Scientist: The target is a helix-turn-helix domain-containing protein from Listeria: MPAVLVKEKISTVIEKKGLKKKYVANKLGITPETFGRKLNKPNTFSAMQIASLVEVLGVPIEALDFEVKNF

The starting antibody Fv is: VH: EVQLVESGGGLVQPGGSLRLSCAASGYTFSTYDINWVRQAPGKGLEWVGWIDPGDSDTTYAADFKRRFTFSLDTSKSTAYLQMNSLRAEDTAVYYCAKEPNPYTSPFASLDVWGQGTLVTVSS VL: DIQLTQSPSSLSASVGDRVTITCSASQDVIKGLNWYQQKPGKAPKVLIYFATSLQSGVPSRFSGSGSGTDFTLTISSLQPEDFATYYCQQGRFQPYTFGQGTKVEIK

Co-folded model of the target and the binder:
Amino acid sequence: MPAVLVKEKISTVIEKKGLKKKYVANKLGITPETFGRKLNKPNTFSAMQIASLVEVLGVPIEALDFEVKNF
Amino acid sequence: EVQLVESGGGLVQPGGSLRLSCAASGYTFSTYDINWVRQAPGKGLEWVGWIDPGDSDTTYAADFKRRFTFSLDTSKSTAYLQMNSLRAEDTAVYYCAKEPNPYTSPFASLDVWGQGTLVTVSS
Amino acid sequence: DIQLTQSPSSLSASVGDRVTITCSASQDVIKGLNWYQQKPGKAPKVLIYFATSLQSGVPSRFSGSGSGTDFTLTISSLQPEDFATYYCQQGRFQPYTFGQGTKVEIK
Repeated sequence: MPAVLVKEKISTVIEKKGLKKKYVANKLGITPETFGRKLNKPNTFSAMQIASLVEVLGVPIEALDFEVKNF
Repeated sequence: EVQLVESGGGLVQPGGSLRLSCAASGYTFSTYDINWVRQAPGKGLEWVGWIDPGDSDTTYAADFKRRFTFSLDTSKSTAYLQMNSLRAEDTAVYYCAKEPNPYTSPFASLDVWGQGTLVTVSS
Repeated sequence: DIQLTQSPSSLSASVGDRVTITCSASQDVIKGLNWYQQKPGKAPKVLIYFATSLQSGVPSRFSGSGSGTDFTLTISSLQPEDFATYYCQQGRFQPYTFGQGTKVEIK
């Protein structure tokens, strides 16, 4: 393994972990629709939601990309 | 009562196309993923993929990704499987099956199945 | 992709026998292993989900055990209606996969 962690999109990590988006959304206490919107604008996740996300995905926060794409 | 009913099977020539339907009733259609599973005559079960009726998200097994497409008509609580470029080896009974409540487990199971619809691909 | 291997591929048994079918996964599926029964000309029917949970309406003579890579379906006292083909299926990682099936026949 490389010594440096590369940030990955949240949706990619969900897929790699074999999870479904609606399961993750439930663990964050939000609807699948709301989770979908936040995946497109990851800077809108609250601190509590980020804490839940890193817990359910089992990865450090540094492995996740929270930047918004404006292309 | 929760029910799934497949239809649209039939005889088709190699290279042809066919659309299967999976009509759902007795539950909230948007909540539970619909899986497609097929079984060639005398053979075992093979997973084709699933569609989430809530947001139209899909996953396909690699062998079908290029030729098979899932879609929905939510007003009819119906999922569709569009099959293109059909081959003799696609001859099978095609089932749709529902997953249970997605909120209680990270694991999937197929708790309600339709009766299946036969697709025969033959010259 | 996770390969599931069932054992045996077929068996002959008498009414009242204890029947055991195993399923071995090529990777750890934790509790994501389900068991289905299929009779000729019929759709599969779930018996056991998530390794050990009995589906509502399924007789208590059916039970599942195991976790990780090795799983067992047990029929404590085989009944005439239990002659069928049984499949395991893993639901942890996509693509979801099935075992090759175990045909249980009348002796």

The structures and binding effects we discuss are all predictions, and none of these binders has been made or tested.

Numbering sequentially along the heavy chain (HC) and light chain (LC), what does LC p.Tyr96Asp in CDR-L3 do?

Colleague: It is predicted to be harmful. LC Tyr96 only grazes target Lys20. An acid near a lysine sounds attractive, but with aspartate the complex has no reliable pose, so we keep the starting design as the incumbent.

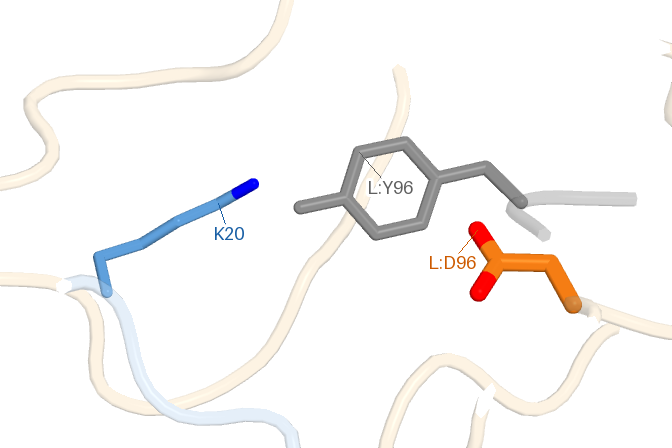
LC p.Tyr96Asp near target Lys20, with the old side chain in gray, the new one in orange and the target in blue. These views use one predicted model apiece and draw its polar contacts as dashes; the description keeps to bonds found in a majority of the models.

Scientist: And LC p.Tyr96Asn?

Colleague: That ranks worse too. Asparagine is about the size of aspartate but neutral, and the binding pose is again uncertain. Negative charge alone therefore seems an unlikely explanation.

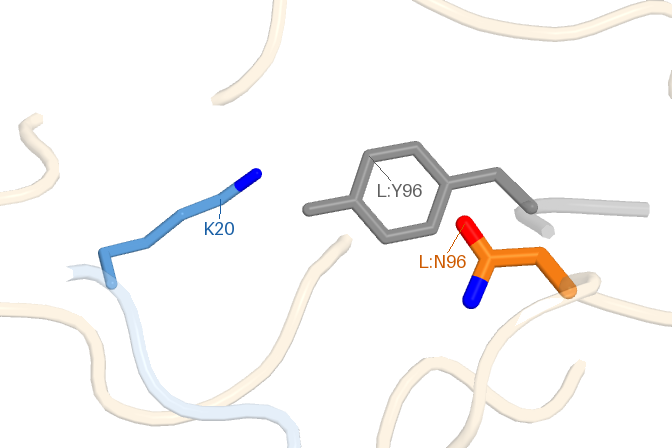
LC p.Tyr96Asn beside target Lys20.

Scientist: What about HC p.Ala108Leu in CDR-H3?

Colleague: It is expected to reduce affinity. The alanine makes no lasting contact with the target, and the leucine variant cannot be placed with confidence. Extra bulk might disturb the loop, but the contacts don't show a cause.

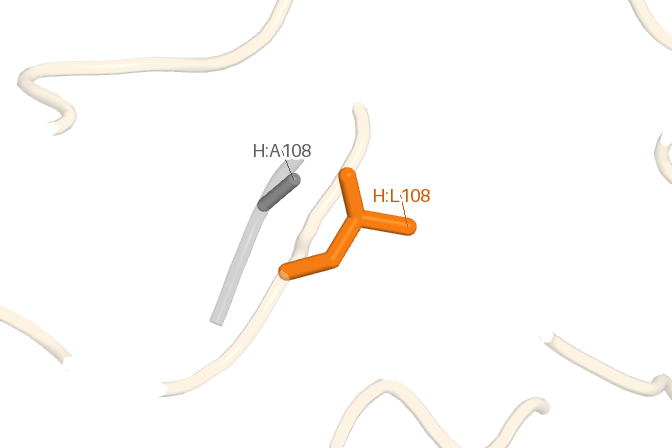
HC p.Ala108Leu, with no target residue near enough to draw.

Scientist: How does HC p.Asp33Arg in CDR-H1 fare?

Colleague: It ranks far worse. HC Asp33 forms salt bridges with target Lys20, in a loop, and Lys22, in the following helix. Arginine leaves no dependable pose, presumably because it swaps that attraction for a positive charge facing the lysines.

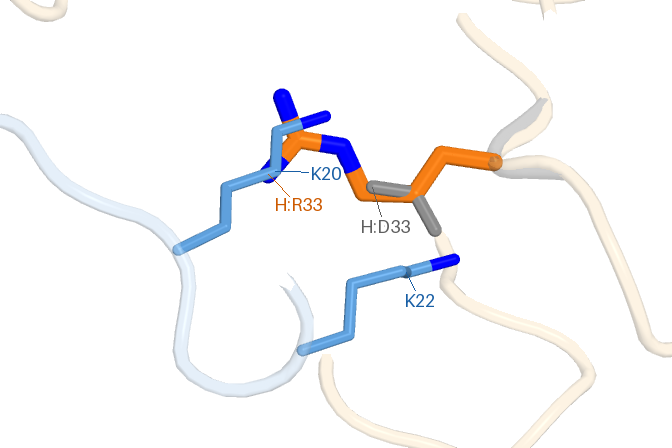
HC p.Asp33Arg laid onto the incumbent's pose, with target Lys20 and Lys22.

Scientist: What happens with LC p.Phe93Asp in CDR-L3?

Colleague: The change is predicted to diminish binding. The phenylalanine rests against target Lys17 and Gly18, where a helix gives way to the loop, and without it the pose is unsettled. This spot may favor a broad nonpolar surface over a small acid, despite the lysines nearby.

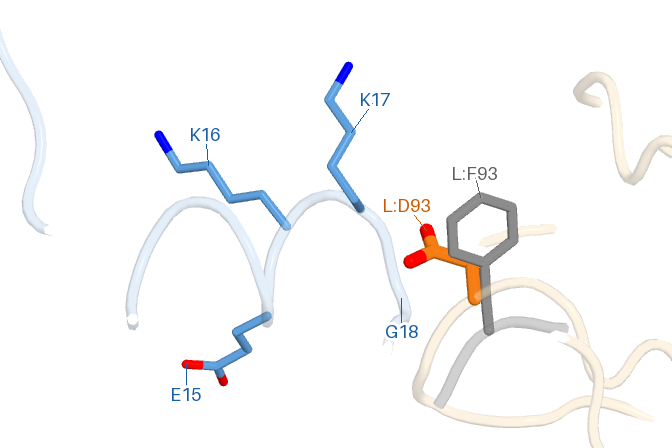
LC p.Phe93Asp alongside target Glu15, Lys16, Lys17 and Gly18.

Scientist: And HC p.Glu99Ile in CDR-H3?

Colleague: It is predicted to be harmless, with no clear benefit. The salt bridge to target Lys20 becomes a glancing touch. HC Asp33 also loses its bridge to Lys22, and HC Trp50 its packing on Lys20. In return, HC Tyr103 meets target Pro32 and LC Arg92 hydrogen-bonds to the backbone of Lys17. The gains may offset the losses, and the incumbent stays.

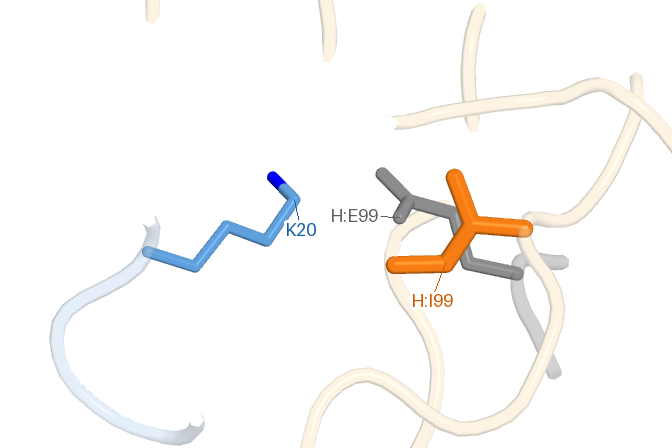
HC p.Glu99Ile next to target Lys20.

Scientist: Back in CDR-L3, what does LC p.Tyr96His do?

Colleague: It is expected to reduce affinity. Histidine keeps an aromatic ring, though a smaller, more polar one, and gives no trustworthy pose. Tyrosine's light touch on target Lys20 hardly explains this, so it may instead support the antibody's own loops.

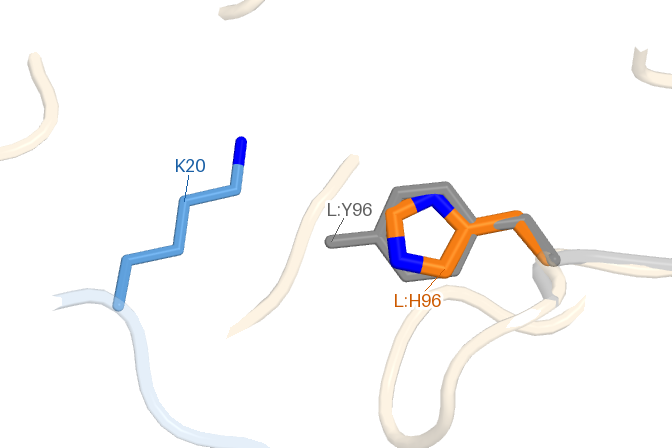
LC p.Tyr96His overlaid on the incumbent's pose, with target Lys20.

Scientist: Suppose we make a pair of changes, LC p.Phe93Val/p.Tyr96Lys?

Colleague: The pair ranks worse, with an uncertain pose. Valine offers less surface to target Lys17 and Gly18, while the new lysine would bring positive charge near Lys20. Either could be responsible, and this step can't separate them.

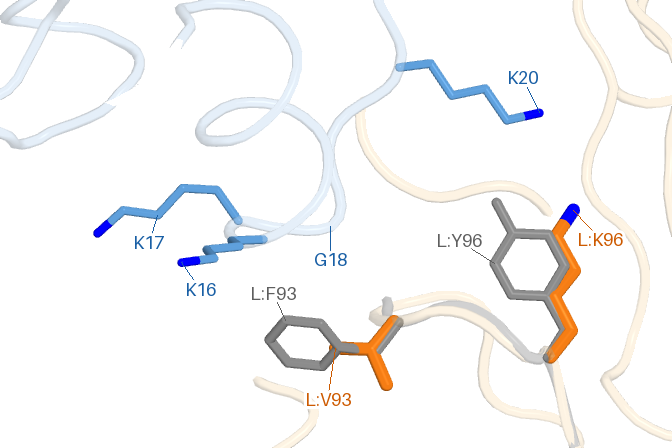
LC p.Phe93Val/p.Tyr96Lys laid onto the incumbent's pose, with target Lys16, Lys17, Gly18 and Lys20.

Scientist: What about changing both third CDRs, with HC p.Pro102Gly/LC p.Gly91Ser?

Colleague: Together they are predicted to be harmful. HC Pro102 lies against target Lys22, whereas LC Gly91 has no consistent target contact. The variant lacks a convincing pose. Removing proline's ring and adding a side chain at a glycine could each alter a loop, so neither takes the blame alone.

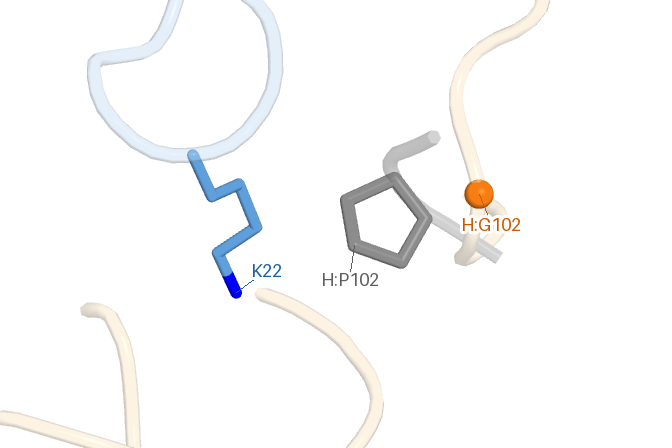
HC p.Pro102Gly near target Lys22.

Scientist: And HC p.Asp33Glu/p.Pro100Leu, in CDR-H1 and CDR-H3?

Colleague: This step is predicted to boost binding greatly, and it becomes the incumbent. The longer acid keeps the salt bridge to target Lys20 but not the one to Lys22. Neither proline nor leucine at HC position 100 touches the target steadily.

Further along CDR-H3, HC Pro106 gains packing on target Leu19 and a backbone-to-backbone hydrogen bond with Lys20, and HC Phe107 settles against Gly18. HC Trp50 loses its packing on Lys20, and HC Tyr103 its backbone hydrogen bond to Asn26. CDR-H3 may now fit the target's loop more closely, but we can't say which change is responsible.

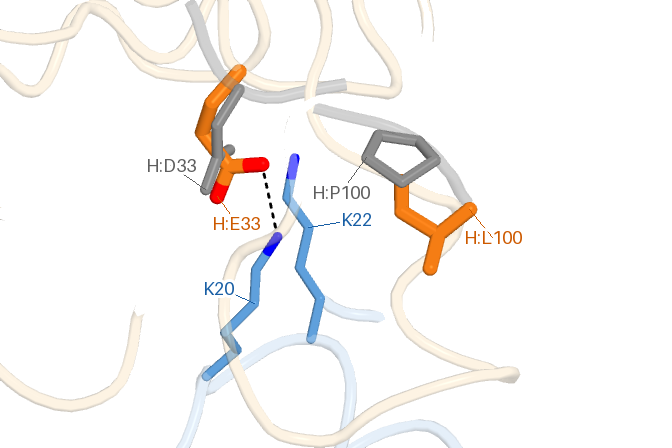
HC p.Asp33Glu/p.Pro100Leu with target Lys20 and Lys22.

Scientist: On that incumbent, what does HC p.Thr31Gly in CDR-H1 do?

Colleague: It ranks about the same and isn't carried forward. Threonine and glycine both hydrogen-bond to target Lys22 through their backbone, which probably explains why the side chain is dispensable.

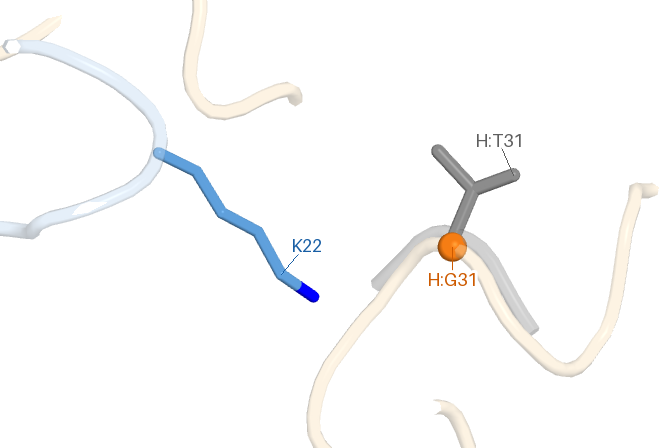
HC p.Thr31Gly beside target Lys22.

Scientist: How about HC p.Pro102Gly by itself?

Colleague: It is expected to reduce affinity sharply. Glycine removes the ring that sits against target Lys22, and no reliable pose remains. Proline also restricts the backbone, so it may hold CDR-H3 in a suitable shape.

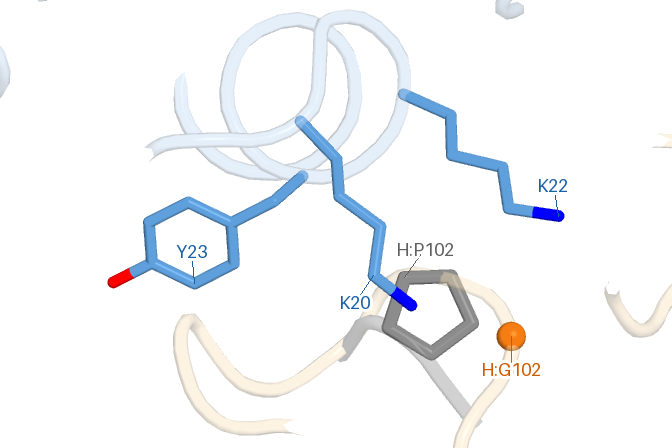
HC p.Pro102Gly with target Lys20, Lys22 and Tyr23.

Scientist: And HC p.Tyr32Phe in CDR-H1?

Colleague: That is predicted to be harmless, leaving the incumbent in place. Both rings just brush target Lys22, so the tyrosine's hydroxyl appears to add little.

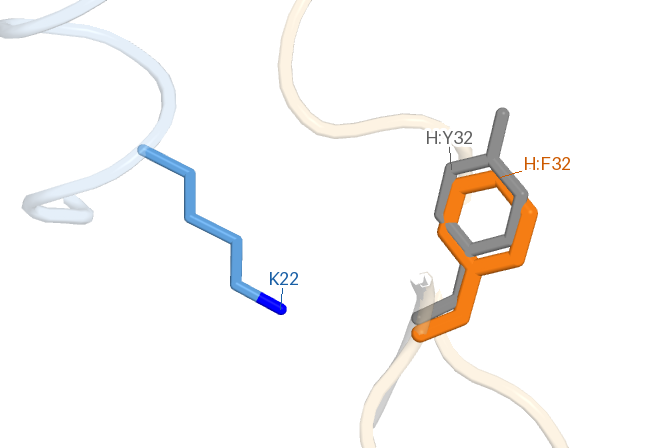
HC p.Tyr32Phe near target Lys22.

Scientist: What does HC p.Pro102Asn give?

Colleague: It ranks far worse. As with glycine, the pose becomes uncertain once the proline against target Lys22 is gone. A polar side chain evidently doesn't stand in for it, which fits a need for proline's rigidity, its nonpolar ring, or both.

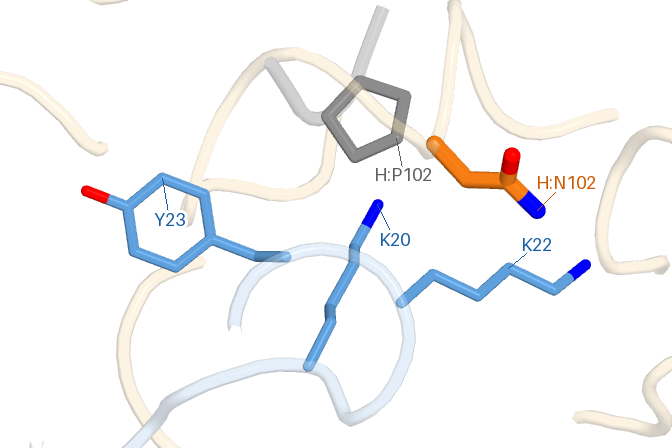
HC p.Pro102Asn with target Lys20, Lys22 and Tyr23.

Scientist: And HC p.Tyr32Leu?

Colleague: It is predicted to be helpful and joins the incumbent. Leucine only skims target Lys22, just as tyrosine does, so the contacts don't explain the gain. Since phenylalanine makes no clear difference, a smaller, nonaromatic side chain may simply sit better within the antibody.

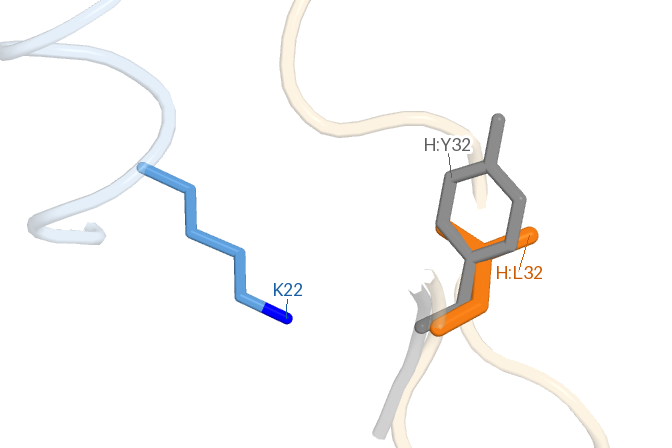
HC p.Tyr32Leu beside target Lys22.

Scientist: What about HC p.Ser105Leu in CDR-H3?

Colleague: It is expected to enhance affinity, and we keep it. Serine grazes target Tyr23, while leucine lightly touches both Tyr23 and Lys20. Nearby, HC Pro102 gains packing on Lys20 and a backbone-to-backbone hydrogen bond with Tyr23, and HC Glu33 packs against Lys22. HC Phe107 loses its packing on Leu19, and LC Phe93 on Lys17. With its own contacts so faint, leucine may act by reseating CDR-H3.

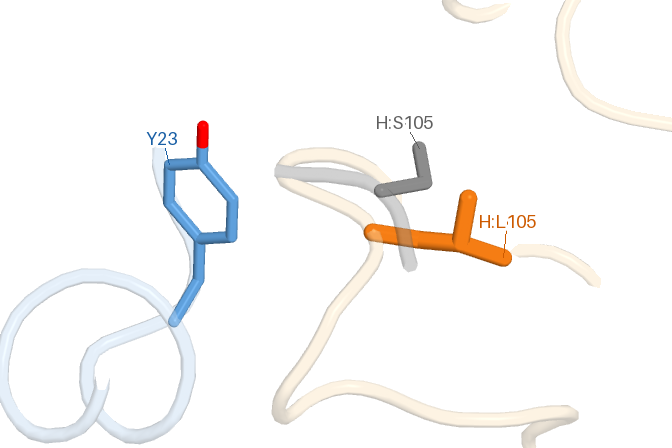
HC p.Ser105Leu next to target Tyr23.

Scientist: Which design is best overall?

Colleague: The one carrying HC p.Tyr32Leu/p.Asp33Glu/p.Pro100Leu/p.Ser105Leu, with the LC unchanged. It ranks far better than the start, and its interface is predicted with confidence.

Its sequence is: VH: EVQLVESGGGLVQPGGSLRLSCAASGYTFSTLEINWVRQAPGKGLEWVGWIDPGDSDTTYAADFKRRFTFSLDTSKSTAYLQMNSLRAEDTAVYYCAKELNPYTLPFASLDVWGQGTLVTVSS VL: DIQLTQSPSSLSASVGDRVTITCSASQDVIKGLNWYQQKPGKAPKVLIYFATSLQSGVPSRFSGSGSGTDFTLTISSLQPEDFATYYCQQGRFQPYTFGQGTKVEIK

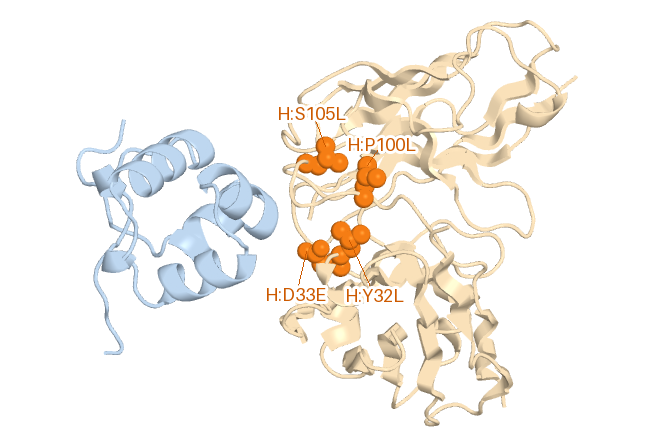
The whole final complex, with the target in pale blue, the binder in pale orange and the side chains that differ from the start as orange spheres.

Scientist: So what does this target want from a binder?

Colleague: The predictions favor acids around target Lys20 and Lys22. In the best design, HC Glu33 bridges to both, HC Asp52 to Lys22 and HC Glu99 to Lys20, although Glu99 appears replaceable. HC position 31 contributes through its backbone and tolerates glycine.

They also favor a CDR-H3 with rings that lie against the target. HC Pro102 covers Lys20 and Lys22, HC Tyr103 reaches Lys22, Asn26 and Pro32, and HC Pro106 rests on Tyr23, all reinforced by backbone hydrogen bonds. HC Phe107, LC Arg92 and LC Phe93 gather around target Gly18. Leucine is favored at HC positions 32 and 105 despite little direct contact, and accompanies Glu33 at position 100.

The predictions argue against positive charge at HC position 33, added bulk at HC Ala108, and giving up HC Pro102 or the aromatic rings of LC Phe93 and Tyr96. Even on this lysine-rich surface, an acid is a poor substitute for either of those LC rings.